A phenylalanine near the C-terminus of the target, a cyclic diguanosine monophosphate-binding protein from Pseudomonadota, offers its aromatic ring from a mostly helical surface. Facing it is the four-stranded sheet of a 93-residue minibinder. Every structure here, and every rise, fall or tie in binding, is computed rather than measured.

Target: MNIPSQGCQRLFSRVPFHAPVRLHLTNQTLDVELLDIALRGALVRIDTAAPVALQEPCRLVLPLATEEDSIEMHGVVVHLEGPNVGISCQDIDVASLTSLRRLLELNTGDAELMDRELSLLFAKR

Starting binder: QKIDANAIQDGDIVNLVIFLEWPKSEKAKDAEKRIRRAVKKIVKKAAGVDLEDAYTKMMVSDKSNVLFLFVSYEADDETAEKLSEELEILKQQ

A model of the two together, with the target as the first chain:
Amino acid sequence: MNIPSQGCQRLFSRVPFHAPVRLHLTNQTLDVELLDIALRGALVRIDTAAPVALQEPCRLVLPLATEEDSIEMHGVVVHLEGPNVGISCQDIDVASLTSLRRLLELNTGDAELMDRELSLLFAKR
Amino acid sequence: QKIDANAIQDGDIVNLVIFLEWPKSEKAKDAEKRIRRAVKKIVKKAAGVDLEDAYTKMMVSDKSNVLFLFVSYEADDETAEKLSEELEILKQQ
């Protein structure tokens, strides 16, 4: 899956969403706080002095209310600012995408917006 | 089963976003064939486009019995109402 790295970042609705998430990095796994989430990526807060590098591959796991459901996002670190780490989604499986679409729909109130954003990620322009 | 479908017009390009949650009694391969066949008929009927000439991407989870099918093709604005009608029929199945 190729996500455009250029253009207006506001093309993808960011939903403030605070939850514990697990962040798997190259040589470490961290329990961190999700701050916001979108189809294109996520922002997390890491309160430890753990080394994190730009372009480092990572996997974000957000457990949902039922343990059967989770959102697992494969990406890269694209932003570092103090304790805040921005992650760009590079790959996501269908089950996670289904759950993420539902989470964003519930928080934005707009299912058609979510499908428009999905087309930006996955359909040919 | 649950089907969602949306068409998004972007200039001369039509993008379809199709979601299918199929019943557990159906095999994933059968669900894939069924939805692809249905969408092929819709695109041909609404726009005269053969699906094999369109961009398609399917993402499938056998475990969760869900898939997304993305389709992109060129069409003029005159096909939009017909496409919308066909997509509503699909969603009722």

At the start, the binder's Lys57, Met59 and Phe70 lie against that ring, target Phe122. Binder Phe19 and Phe68 cover the helix bearing target Thr98, and binder Asp4 forms a salt bridge with target Arg101. Each variant is compared with the working design, the best one so far.

Problem: What does p.Asp62Glu, which lengthens an acidic side chain in a binder loop, do to the starting design?

Solution: Computed binding goes up sharply, and this becomes the working design. Neither residue holds a steady contact with the target. Elsewhere, binder Asn15 gains a hydrogen bond to target Ser119 and binder Phe19 reaches target Arg101, while some packing against target Ser119 and Ala123 disappears. The binder may settle differently, but the contacts do not explain so large a gain.

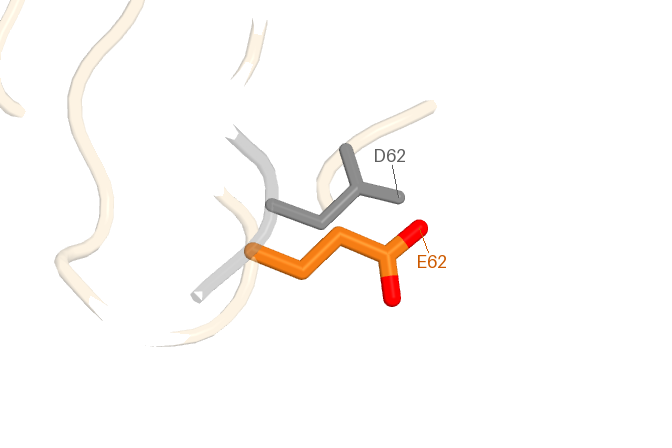
The p.Asp62Glu site, with no target residue near enough to draw; close-ups show the old side chain gray, the new one orange and target residues blue. These views use one predicted model apiece and draw its polar contacts as dashes; some don't hold up in repeat predictions, and the text doesn't count them.

Problem: How does the second strand respond to the extra carbon of p.Val17Ile?

Solution: Predicted binding is about the same, so valine stays. Both side chains rest against target Leu118, while binder Phe70 loses touch with target Ser119. Either branched hydrophobic residue seems to suit this leucine.

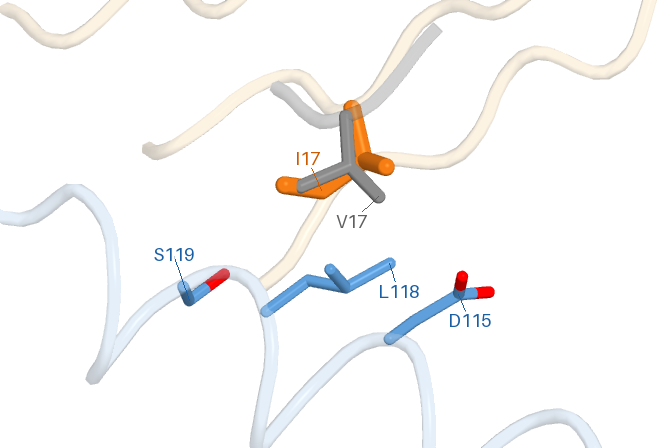
The p.Val17Ile replacement with target Asp115, Leu118 and Ser119.

Problem: What comes of placing a positive charge in a loop with p.Ser64Lys?

Solution: The modelled interaction is essentially unchanged, and the replacement is dropped. Serine only grazes target Ala95, whereas lysine forms a salt bridge with target Asp69 and a hydrogen bond to the backbone of target Glu68. Binder Lys2, however, now approaches the like-charged target Arg102. That repulsion, or the cost of ordering a flexible lysine, may cancel the benefit.

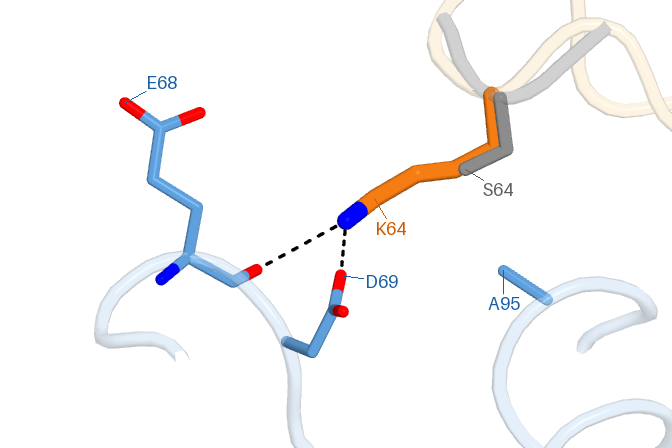
The p.Ser64Lys replacement with target Glu68, Asp69 and Ala95.

Problem: Does p.Thr79Glu, in the binder's second helix, alter anything?

Solution: Computed binding holds level, and threonine remains. Neither side chain steadily touches the target, so the new charge has no evident partner there.

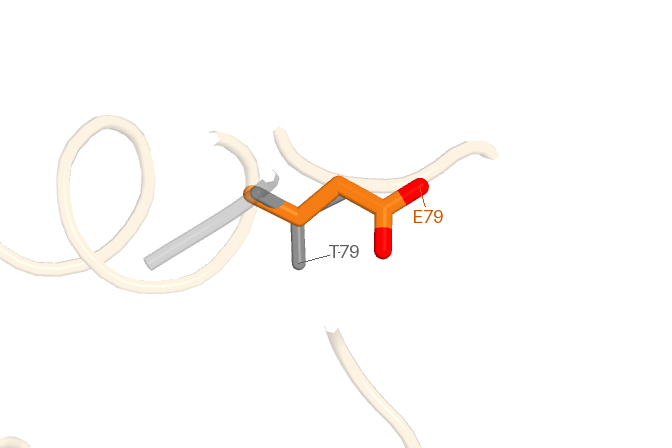
The p.Thr79Glu site, with no target residue near enough to draw.

Problem: What happens when p.Leu67Asp puts an acid in the fourth strand?

Solution: This is expected to reduce affinity greatly, so leucine stays. Both residues merely brush target Val94; binder Phe68 gains contact with that valine, and binder Met59 leaves target Asp93. These shifts hardly explain the loss. Leucine may instead support the binder's own fold, where a charge would be poorly accommodated.

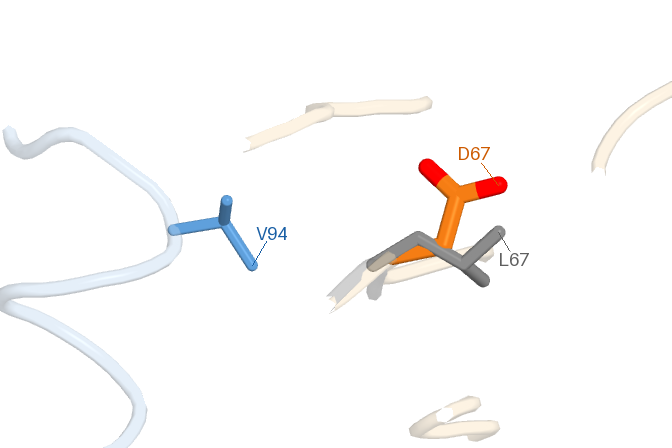
The p.Leu67Asp replacement with target Val94.

Problem: What is the effect of adding a hydroxyl next door, with p.Phe68Tyr?

Solution: Predicted binding is much weaker, and the variant is set aside. Tyrosine keeps phenylalanine's contacts with target Leu97 and Phe122 and adds Val94. But binder Asp4 loses its salt bridge with target Arg101, and binder Phe19 parts from target Arg101 and Leu118. The polar tip probably fits this hydrophobic patch badly and disturbs its neighbours.

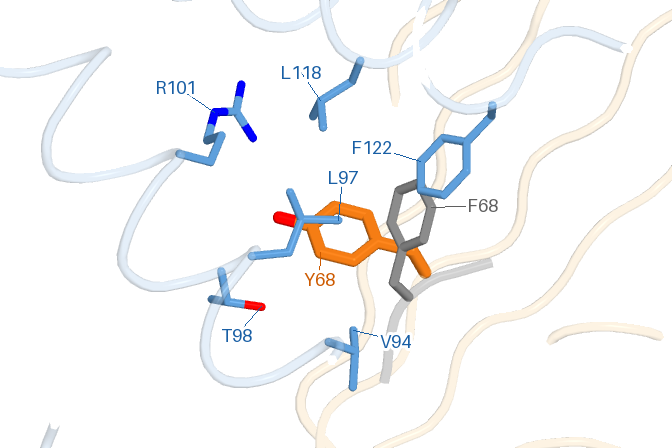
The p.Phe68Tyr replacement with target Val94, Leu97, Thr98, Arg101, Leu118 and Phe122.

Problem: What follows from trimming the first strand with p.Ile8Val?

Solution: The modelled interaction gets stronger, and valine joins Glu62 in the working design. Like isoleucine, it lies against target Asp115, Arg116 and Ser119. The smaller side chain may fit this polar stretch more comfortably, though the unchanged contacts give no direct explanation.

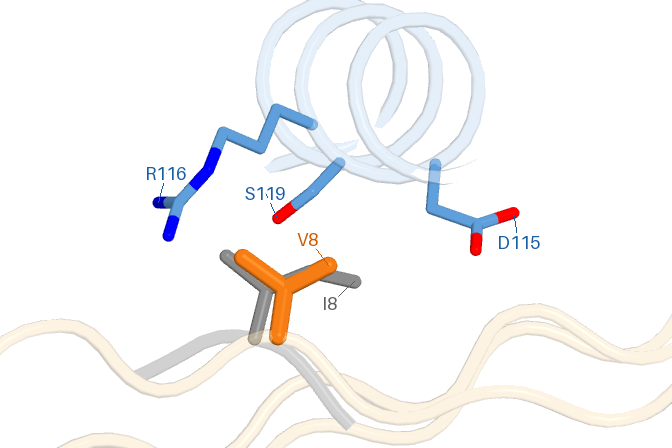
The p.Ile8Val replacement with target Asp115, Arg116 and Ser119.

Problem: How do replacements in the second and fourth strands, p.Asn15Thr/p.Phe68Tyr, fare together?

Solution: Computed binding goes down, and neither is kept. Threonine still touches target Ser119 but lacks asparagine's hydrogen bond. Tyrosine retains target Leu97 and trades Phe122 for Val94 and Leu118. Among other shifts, the salt bridge from binder Asp4 to target Arg101 breaks again. That echoes tyrosine's effect alone, but threonine's share cannot be separated.

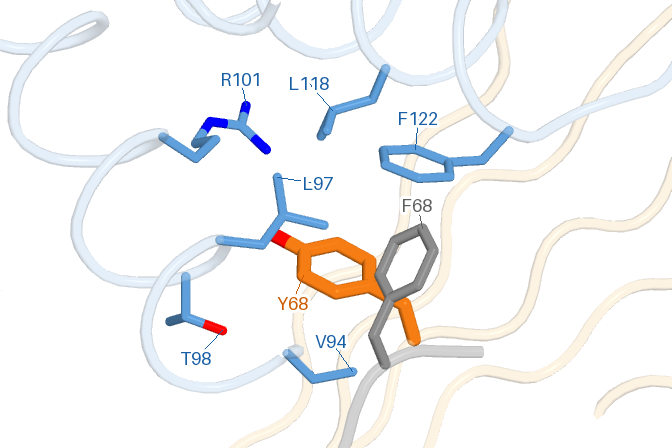
The p.Phe68Tyr replacement with target Val94, Leu97, Thr98, Arg101, Leu118 and Phe122.

Problem: And what of p.Asn15Leu/p.Phe19Tyr, both in the second strand?

Solution: Predicted binding is far weaker, so the working design stands. The complex cannot be modelled reliably, leaving the new contacts unknown. Leucine's side chain cannot reproduce Asn15's hydrogen bond to target Ser119, and tyrosine brings a hydroxyl to where Phe19 meets target Leu97, Thr98 and Leu118. Either could be responsible.

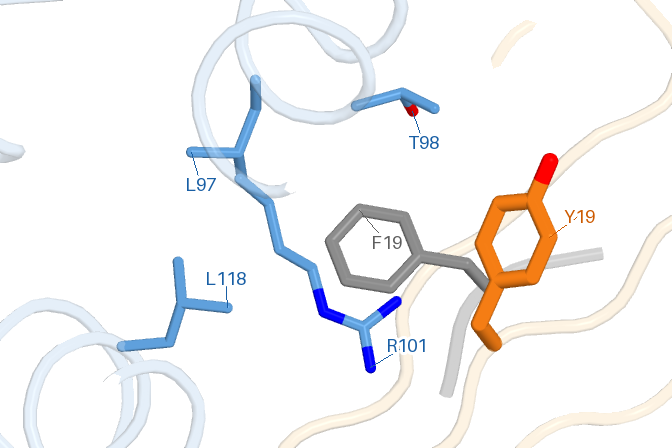
The p.Phe19Tyr replacement with target Leu97, Thr98, Arg101 and Leu118.

Problem: How does a longer acid behave at binder position 67, in p.Leu67Glu?

Solution: The modelled interaction gets much weaker, and leucine is retained. Glutamate, like leucine, only skims target Val94, so the contacts offer no explanation. With both acids faring alike, a structural role for this hydrophobic residue seems plausible.

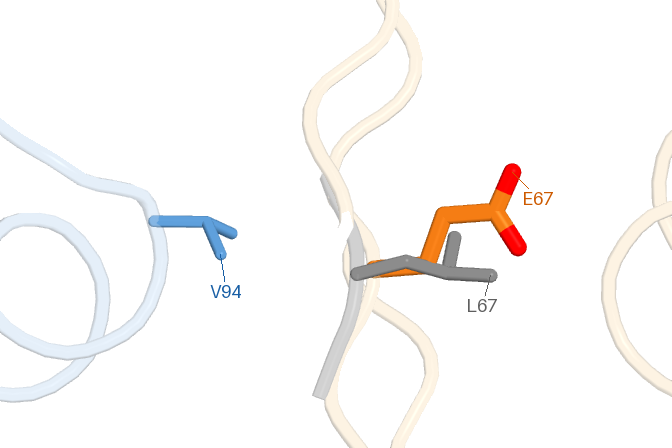
The p.Leu67Glu replacement with target Val94.

Problem: What if one aromatic residue grows and another gives way to serine, in p.Tyr55Trp/p.Phe70Ser?

Solution: Computed binding goes down steeply, and the pair is discarded. No dependable arrangement of the complex emerges. In the working design, Tyr55 leans on target Lys124, and Phe70 covers target Ser119, Phe122 and Ala123. Serine would leave much of that surface bare, while tryptophan might crowd its site; the variant cannot distinguish these effects.

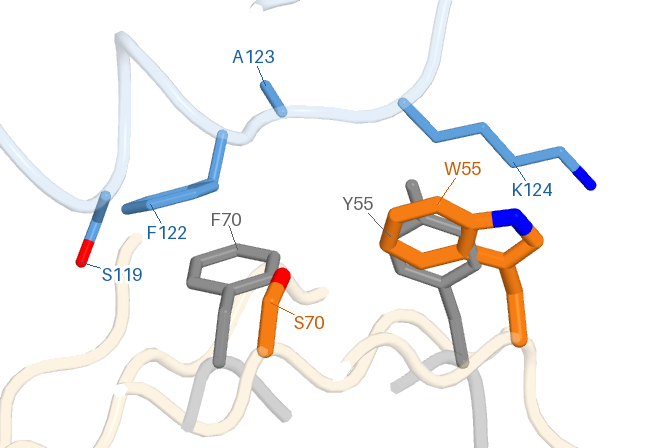
The p.Tyr55Trp/p.Phe70Ser replacements with target Ser119, Phe122, Ala123 and Lys124.

Problem: Where does p.Val17Ile/p.Ser61Ala, spanning the second and third strands, lead?

Solution: The pair is expected to reduce affinity severely and is not adopted. The binder's placement becomes uncertain. Beforehand, Val17 touches target Leu118, and Ser61 sits at the fringe of target Val94 and Ala95. Isoleucine was neutral earlier, which casts suspicion on losing serine's hydroxyl, but alanine is never tested alone.

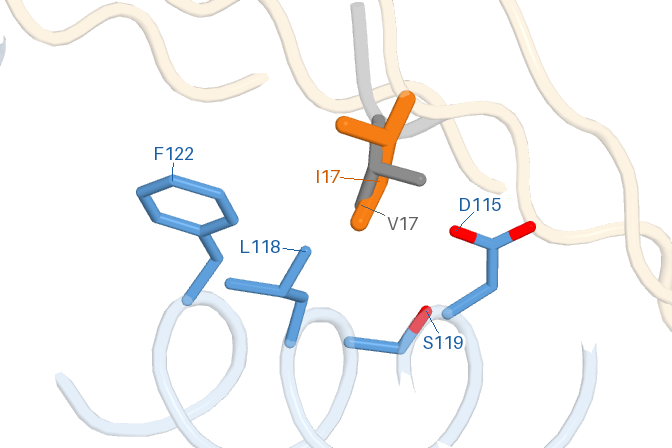
The p.Val17Ile replacement with target Asp115, Leu118, Ser119 and Phe122.

Problem: What does a positive charge do in the third strand, with p.Met59Arg?

Solution: Predicted binding is substantially weaker, so methionine stays. It fits against target Asp93, Val94 and Phe122. Arginine abandons these for a salt bridge with target Asp91 and a hydrogen bond to the backbone of target Ile92, and binder Val8 loses target Ser119. Polar links at the rim apparently cannot repay the lost hydrophobic packing.

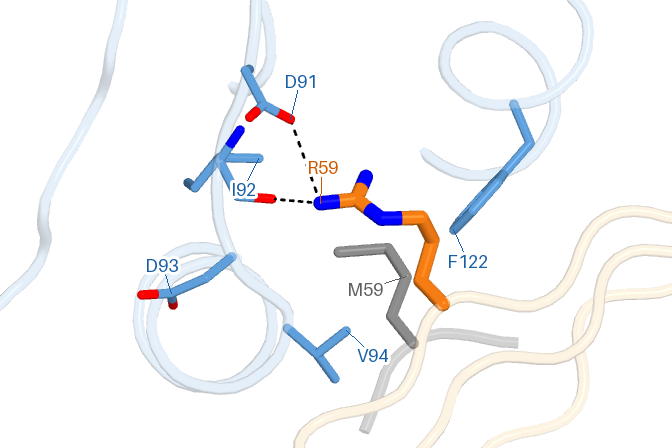
The p.Met59Arg replacement with target Asp91, Ile92, Asp93, Val94 and Phe122.

Problem: How does the first strand take to exchanging an amide for methyl groups, in p.Asn6Val?

Solution: Computed binding goes down a long way, and asparagine is kept. Both residues touch target Asp115, but valine offers its carboxylate no polar partner, a possible cause. Binder Asn15 also loses packing against target Ser119, which binder Val17 picks up, and binder Phe19 leaves target Thr98.

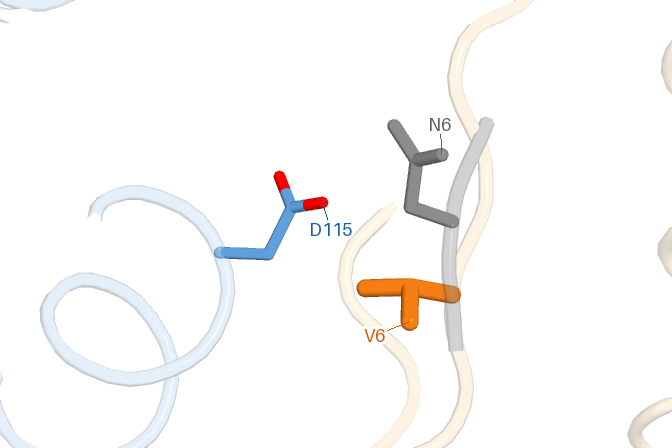
The p.Asn6Val replacement with target Asp115.

Problem: What results from p.Asp4Asn/p.Val8Leu, in the same strand?

Solution: The modelled interaction gets far weaker, and both are left behind. The prediction yields no trustworthy binding geometry. Neutral asparagine cannot keep Asp4's salt bridge with target Arg101, and leucine adds bulk where Val8 meets target Asp115, Arg116 and Ser119. Either or both may matter.

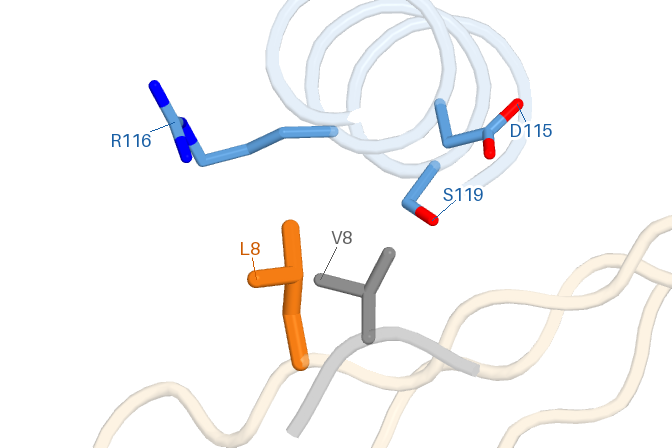
The p.Val8Leu replacement with target Asp115, Arg116 and Ser119.

Problem: What happens when two valines each gain a carbon, in p.Val17Ile/p.Val66Leu?

Solution: The pair is expected to enhance affinity, and both enter the working design. Ile17 keeps target Leu118 and adds Ser119, while Leu66 meets target Val94 and Ala95, as valine did. Fuller hydrophobic packing is a reasonable explanation. Isoleucine's earlier neutrality hints at leucine, but the background has changed, so the credit belongs to the pair.

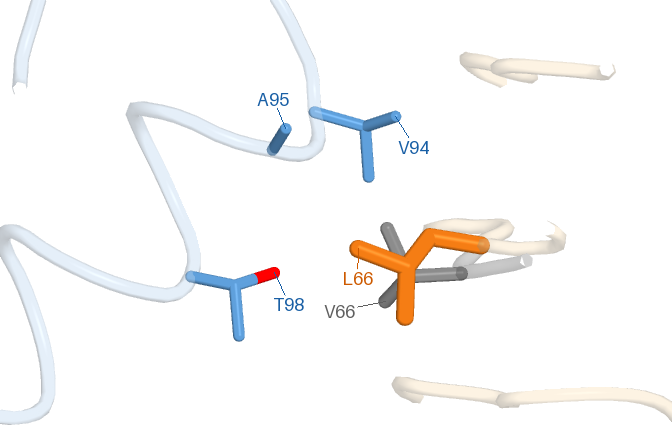
The p.Val66Leu replacement with target Val94, Ala95 and Thr98.

Problem: How does an aromatic ring compare at binder position 66, in p.Leu66Phe?

Solution: Predicted binding is weaker, and leucine stays. Phenylalanine holds on to target Val94 but exchanges Ala95 for Thr98. The rigid ring probably matches this part of the helix less well than a branched aliphatic chain.

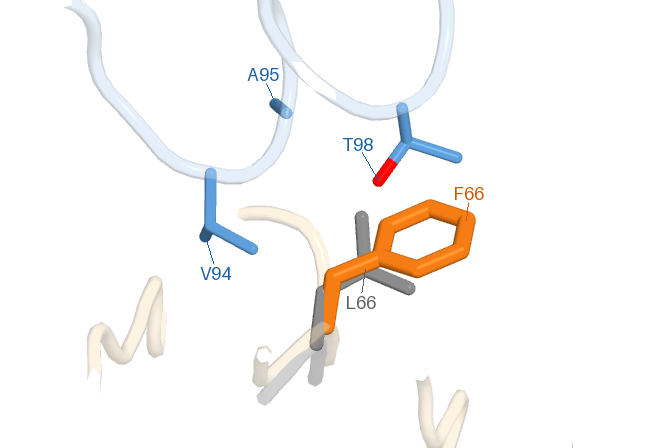
The p.Leu66Phe replacement with target Val94, Ala95 and Thr98.

The best design overall carries p.Ile8Val/p.Val17Ile/p.Asp62Glu/p.Val66Leu. Its predicted binding is far stronger than that of the starting binder, and its interface is modelled with confidence.

Final binder: QKIDANAVQDGDIVNLIIFLEWPKSEKAKDAEKRIRRAVKKIVKKAAGVDLEDAYTKMMVSEKSNLLFLFVSYEADDETAEKLSEELEILKQQ

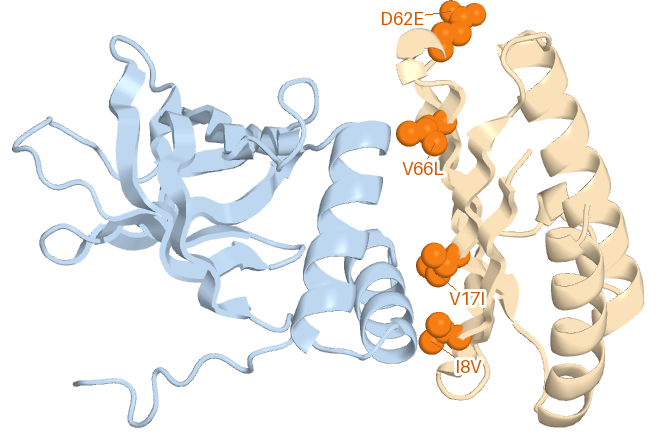
The final complex, with the target pale blue, the binder pale orange and the side chains that differ from the start as orange spheres.

For this target, the predictions favor a hydrophobic centre. Binder Phe19, Met59, Phe68 and Phe70 together cover target Val94, Leu97, Leu118 and Phe122, with binder Lys57 also against Phe122 and Tyr55 beside target Lys124. Medium aliphatic side chains suit the flanks: Ile17 by target Leu118, Leu66 by target Val94 and Ala95, and the smaller Val8 along target Asp115, Arg116 and Ser119.

Around that centre, the models favor keeping binder Asp4 opposite target Arg101, Asn6 beside target Asp115 and Asn15 hydrogen-bonded to target Ser119, although the evidence for Asp4 and Asn15 is indirect. They also prefer Glu62 and Leu67 in the binder, despite little or no direct contact. They argue against tyrosine at binder position 68, arginine at 59, an acid at 67, phenylalanine at 66 and valine at 6. In these predictions, a new salt bridge at the rim is no substitute for a well-packed centre.